The target is an acylphosphatase from leotiomyceta.

Target sequence: MALTRVRFRVHGTVQGVSFRAFTQKRATEYGVTGWVQNSPDGRVSPPSSMDNIDQASDTEQVEGEIQGEPDLVQKLLKDVDKGPRHAHVVKLEKSDIETQEDEQSFEIRR

Starting binder: PRLTVEDVEEVVREVMREFGVKYDELDFRDFLNTIRLELRELRRENGFSEEYREKLVEAVVEIIYEVFGNLSEEFVRRVIERLRRRL

Predicted structure:
């Protein structure tokens, strides 16, 4: 059937807890393709004061794109929303995007 | 002596080298941090009891599968054997 592609971003305590490997493993098991990476450590919206320096890690982000059968993409998104052991997902953002042709694997980006 | 994150690191790196398993160092660092968090939680719940030792070996194996996936039963058995020697 037609594939769907979703861009996602999770916020929380999500780096250093094997989130990327967890996502890749589940994606591979489902036959879903795409990529995942640790986002830069939340400095895309830097704080304007010293009070925001070294806050607890709920500002960490993991982002990626997933493509596959709609039901399997949704299943992976549910896994991502739960996260692996020791992760604490505070928020999951997602949006539908155009599919890509000839994508064969799910990759971890550095 | 009790098992540390460094003991787990040494064992897993050794067995990976022996089996020719390739891994990304950043993924391995995340694996070790996950192990550190798990060991801390297990100690809080169990102290250094026999229950802690059993749960620790089980947890390391589960995290190995979660992070690295499709590793052979022989690989996993070798890791278990060496971890238990250090307990």
């Amino acid at each position: 059937m037609a594939l769907t592609r979703v861009r996602f971003r999770v916020h929380g305590t999500v780096q250093g807890v094997s989130f990327r490997a967890f996502t890749q493993k589940r994606a591979t098991e489902y036959g879903v393709t795409g990529w995942v990476q640790n986002s830069p450590d939340g400095r895309v919206s830097p704080p304007s004061s010293m009070d925001n320096i070294d806050q607890a890690s709920d500002t960490e982000q993991v982002e990626g794109e997933i493509q596959g059968e709609p039901d399997l993409v949704q299943k992976l998104l549910k896994d991502v929303d739960k996260g692996p052991r020791h992760a604490h997902v505070v928020k999951l953002e997602k949006s539908d995007i155009e599919t890509q042709e000839d994508e064969q694997s799910f990759e971890i980006r550095r | 002596p009790r098992l540390t994150v460094e003991d787990v690191e040494e064992v897993v790196r050794e067995v990976m080298r022996e089996f020719g398993v390739k891994y990304d160092e950043l993924d391995f660092r995340d694996f070790l941090n996950t192990i550190r968090l798990e060991l801390r939680e297990l100690r809080r719940e169990n102290g250094f009891s026999e229950e802690y030792r059993e749960k620790l070996v089980e947890a390391v194996v589960e995290i190995i599968y979660e992070v690295f996936g499709n590793l052979s039963e022989e690989f996993v058995r070798r890791v278990i054997e060496r971890l238990r020697r250090r307990l």

Every structure and binding outcome here is a prediction from a modeled complex, not a measurement.

True or false: I63L and E66L together would boost the binder's affinity? True, predicted affinity goes up. On the binder's third helix, Ile63 lies against target Arg85, and Glu66 against Phe22 and Pro84. Leu63 makes no lasting contact, while Leu66 settles on target Ala21 and Lys25, whose methyl group and hydrocarbon stem plausibly suit a nonpolar neighbor. Neither substitution can be credited alone, but the pair becomes the parent sequence, despite losing contacts that include binder Glu62's salt bridge to Arg85.

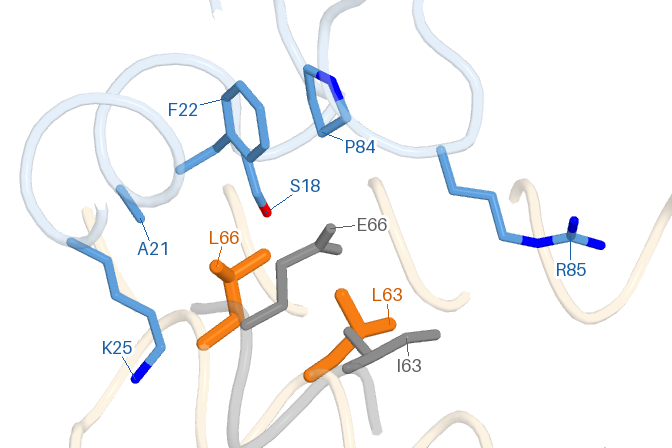
E66L and I63L near target Ala21, Phe22, Lys25 and Arg85, with old side chains gray, new ones orange and target residues blue. The close-ups each come from a single predicted structure, whose polar contacts are dashed; some don't hold up in repeat predictions, and the text doesn't count them.

Does D24Y help or harm binding? It helps, the model predicts. Asp24, in a binder loop, rests against target Arg110 and forms a salt bridge with it. Tyr24 gives up the charge pairing but stays against the arginine, perhaps offering it a broader surface. Tyr24 is kept.

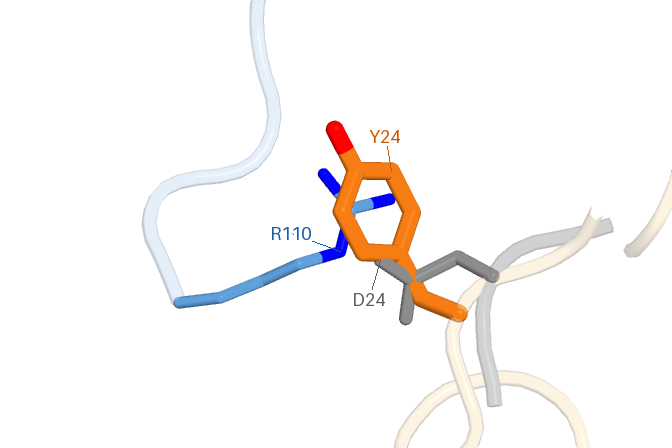
D24Y beside target Arg110.

Should V67H be a priority when choosing binders to make? Yes, predicted binding rises sharply. Val67, on the binder's third helix, only grazes target Ser18 and Ala21. His67 nestles against both and hydrogen-bonds to Ser18, so greater reach and a polar ring probably pay off. Elsewhere, binder Leu26 gains contact with target Arg20 and Arg110, and binder Asp30 gains a hydrogen bond to Ser18's backbone. His67 joins the parent sequence.

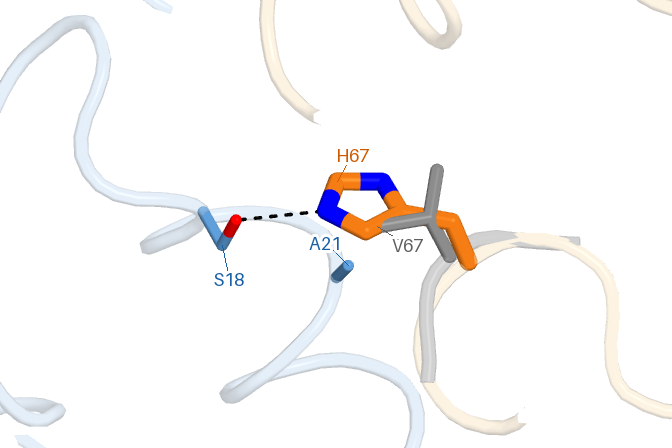
V67H with target Ser18 and Ala21, the old binder overlaid on the new pose.

With T34Y and L66W, would the complex be more or less stable? Much less stable, by prediction. Thr34, on the binder's second helix, hydrogen-bonds to both the side chain and backbone of target Ser18, while Leu66 covers Ala21 and Lys25. The mutant cannot be placed reliably on the target, so its contacts are unknown. Either large ring might crowd the interface, and both are discarded.

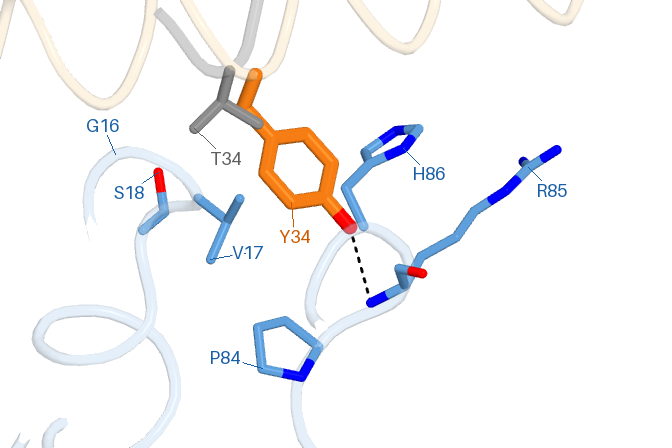
T34Y near target Val17, Ser18 and His86.

Does D30R weaken the interaction? Yes, the predicted weakening is severe. Asp30, on the binder's second helix, touches target Gly16, hydrogen-bonds to the backbone of Val17 and Ser18, and pairs with Arg20. No trustworthy arrangement emerges with Arg30. Backbone NH groups and an arginine make a natural home for a small anion, so a long cation is probably unwelcome. Asp30 stays.

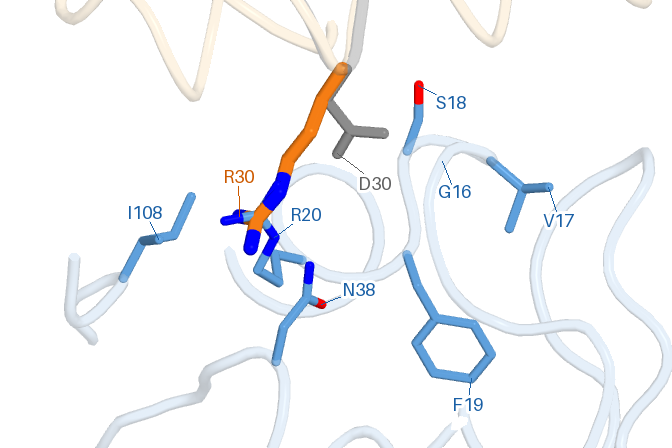
D30R overlaid on the earlier pose, near target Gly16, Val17, Ser18 and Arg20.

Is it true that D27S with D30N would raise affinity? No, predicted affinity falls steeply. These second-helix aspartates form salt bridges with target Arg110 and Arg20, respectively, and without them the model finds no convincing way to dock the binder. Asparagine nearly preserves aspartate's shape, which suggests that charge matters, though the two losses cannot be separated. The parent sequence stands.

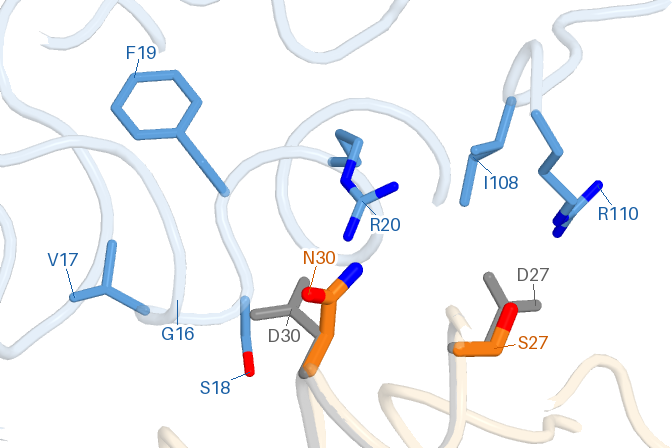
D30N and D27S overlaid on the earlier pose, near target Ser18, Arg20 and Arg110.

Plainly put, do N33D and L66F help or harm? They harm predicted binding badly. Asn33, on the binder's second helix, hydrogen-bonds to the backbone of target Gly16. Asp33 still touches Gly16 but loses the bond, possibly because it lacks an amide donor. Phe66 keeps Lys25 but trades Ala21 for Ser18 and Phe22. Either change could be responsible, and neither is retained.

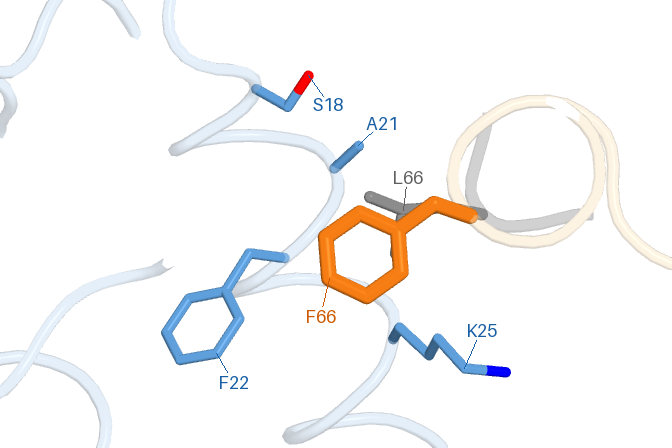
L66F among target Ser18, Ala21, Phe22 and Lys25.

Does a binder with L26Y and D30E deserve priority? No, predicted binding drops heavily. On the second helix, Tyr26 preserves leucine's contacts with target Arg20 and Arg110 and adds a hydrogen bond to Asn38. Glu30 still pairs with Arg20 and bonds to Ser18's backbone, but loses the bond to Val17. The longer acid may fit this loop poorly, although the contacts hardly explain so large a drop. Both are set aside.

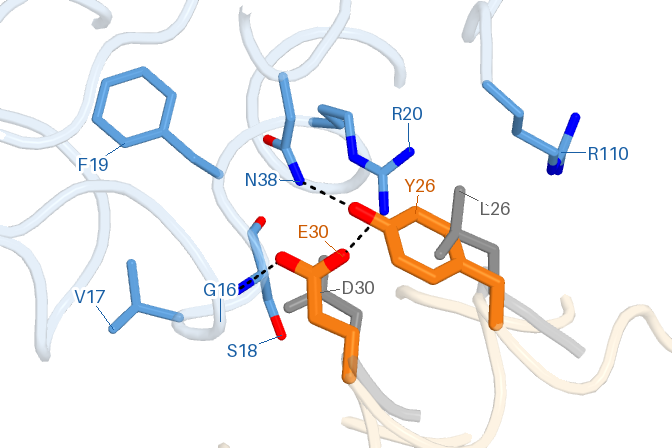
D30E and L26Y near target Val17, Ser18, Arg20, Asn38 and Arg110.

Would R40Y make the complex more or less stable? It is predicted to be about equally stable. Neither arginine nor tyrosine at this second-helix position holds a contact with the target, which probably explains the indifference. Arg40 remains.

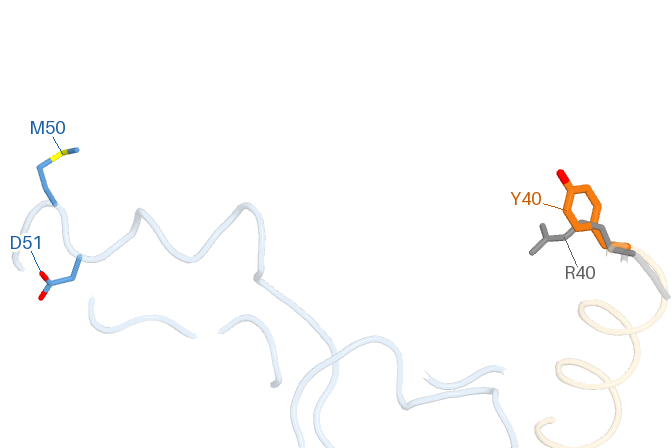
R40Y with target Met50 and Asp51.

Do R40E and L66D weaken the interaction? Yes, greatly, according to the model. Glu40, like Arg40, stays clear of the target. Asp66 forms a salt bridge with target Lys25 but abandons leucine's packing against that residue and Ala21. An exposed charge pair may be poor compensation for a nonpolar contact. The mutant is dropped.

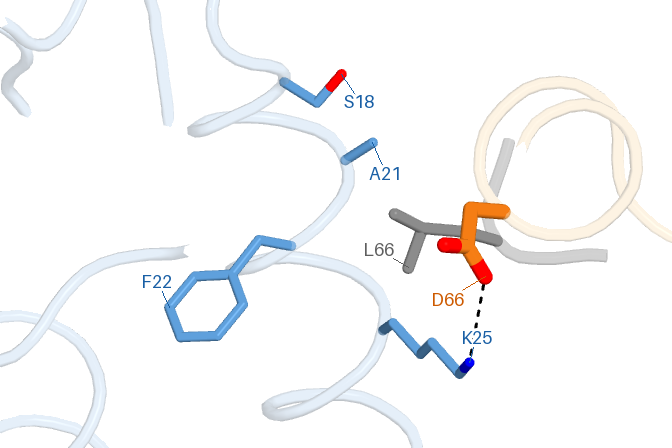
L66D near target Ala21 and Lys25.

True or false: N33Q and L37N would increase affinity? False, predicted affinity goes far down. Gln33 still touches target Gly16, but the backbone hydrogen bond passes to Asn37, one helical turn along, and Leu37's packing on target His86 disappears. Binder Thr34 gains contact with target Val17, while binder Leu26 loses Arg20 and Asp30 loses its bond to Ser18. The disturbance seems to spread along the helix, and neither substitution goes forward.

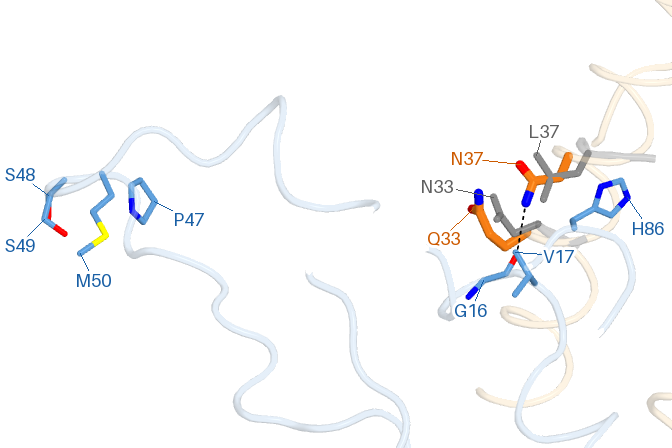
L37N and N33Q near target Gly16, Val17 and His86.

Does R40E by itself help or harm? Neither, really, in the prediction. Glu40 again makes no sustained contact, and the parent sequence keeps Arg40. This mutant does clarify an earlier one: since reversing the charge here is tolerated, L66D probably caused the loss when the two were combined.

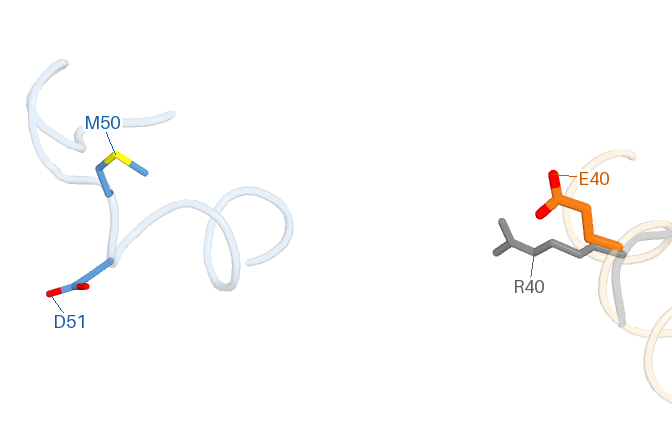
R40E with target Met50 and Asp51.

Should L26E with L39R be prioritized? Yes, predicted binding rises. Glu26 retains leucine's packing on target Arg20 and Arg110 and adds a salt bridge to Arg20, although binder Asp30 loses its bond to Ser18's backbone. Position 39, also on the second helix, holds no target contact before or after. An acid between two arginines is the likelier explanation, but it is not tested alone. Both substitutions enter the parent sequence.

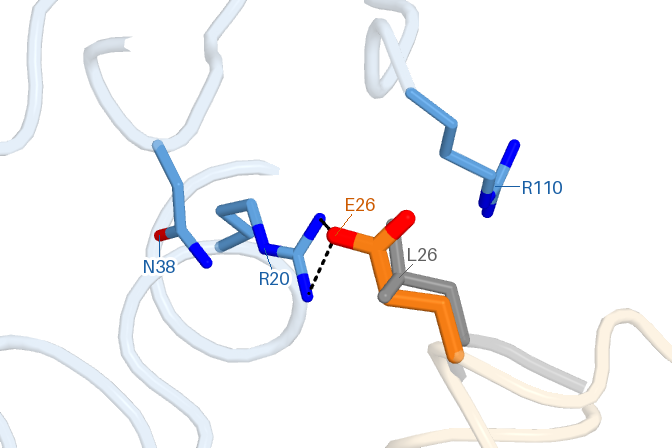
L26E near target Arg20, Asn38 and Arg110.

If I35V went into the binder, would the complex be more or less stable? Modeled stability is about the same. Neither side chain engages the target from this spot on the second helix, so trimming one carbon apparently costs little. Ile35 stays.

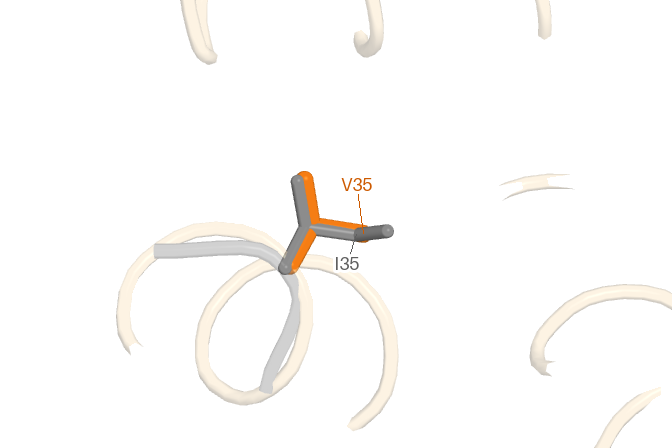
I35V, with no target residue close enough to draw.

Do Y24Q and D27Q weaken the interaction? Yes, they are predicted to weaken it. Tyr24's packing and Asp27's salt bridge both involve target Arg110, and neither glutamine maintains contact. Binder Glu26 also lets go of Arg110. Binder Asp30 gains contacts with target Gly16, Val17 and Ser18, but these apparently cannot make up for releasing the arginine. The parent sequence is unchanged.

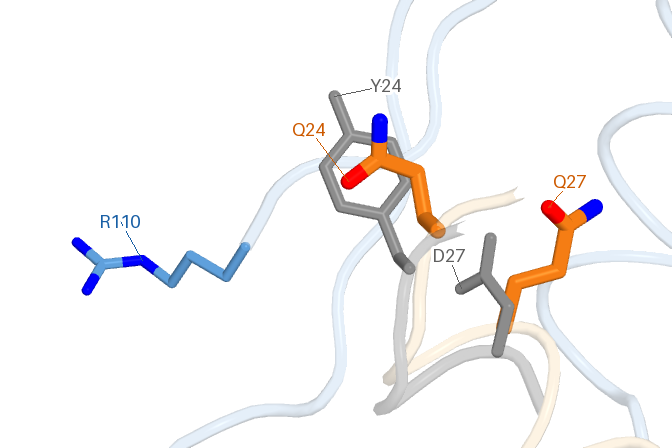
Y24Q and D27Q beside target Arg110.

True or false: E26R and D27E would boost affinity? False, predicted affinity falls a long way. Arg26 hydrogen-bonds to the backbone of target Arg110 but loses glutamate's packing and its salt bridge to Arg20. Glu27 merely brushes target Ile108 and no longer pairs with Arg110, while binder Asp30 gains contacts with Gly16 and Val17. Repulsion among arginines, a misplaced acid, or both could account for the loss. Neither substitution is adopted.

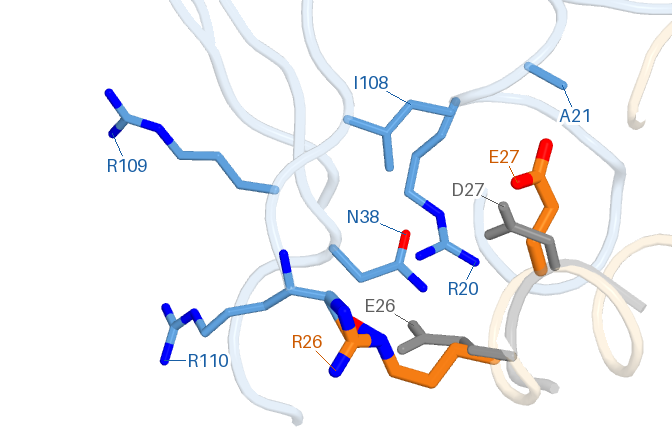
E26R and D27E near target Arg20, Ile108 and Arg110.

The best design carries D24Y, L26E, L39R, I63L, E66L and V67H. It has a confidently modeled interface and is predicted to bind far better than the starting binder.

Final binder: PRLTVEDVEEVVREVMREFGVKYYEEDFRDFLNTIRLERRELRRENGFSEEYREKLVEAVVELIYLHFGNLSEEFVRRVIERLRRRL

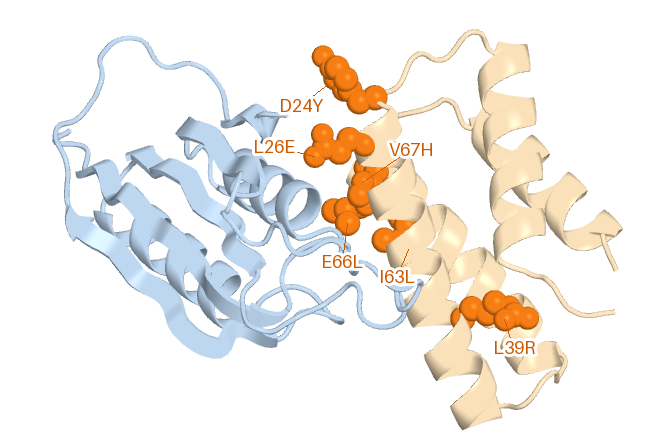
The final complex, with the target pale blue, the binder pale orange and side chains that differ from the start as orange spheres.

Against this target, the predictions favor acids facing its arginines: binder Glu26 and Asp30 at Arg20, Asp27 at Arg110 with the aromatic Tyr24 alongside, and Glu38, never varied, at Arg85 and His86. The target loop from Gly16 to Ser18 appears to want compact hydrogen-bonding partners, supplied by binder Asn33, Thr34 and His67. Medium-sized nonpolar side chains suit the remaining patches, with binder Leu37 on target His86 and Leu66 on Ala21 and Lys25. Binder positions 35 and 40 tolerate the changes tried but offer no gain.

The predictions argue most directly against arginine at binder position 30 and aspartate at 66. With less certainty, because the substitutions come in pairs, they also discourage neutralizing or lengthening Asp27 and Asp30, placing a positive charge at 26, replacing Asn33 or Leu37, and putting bulky rings at 34 or 66.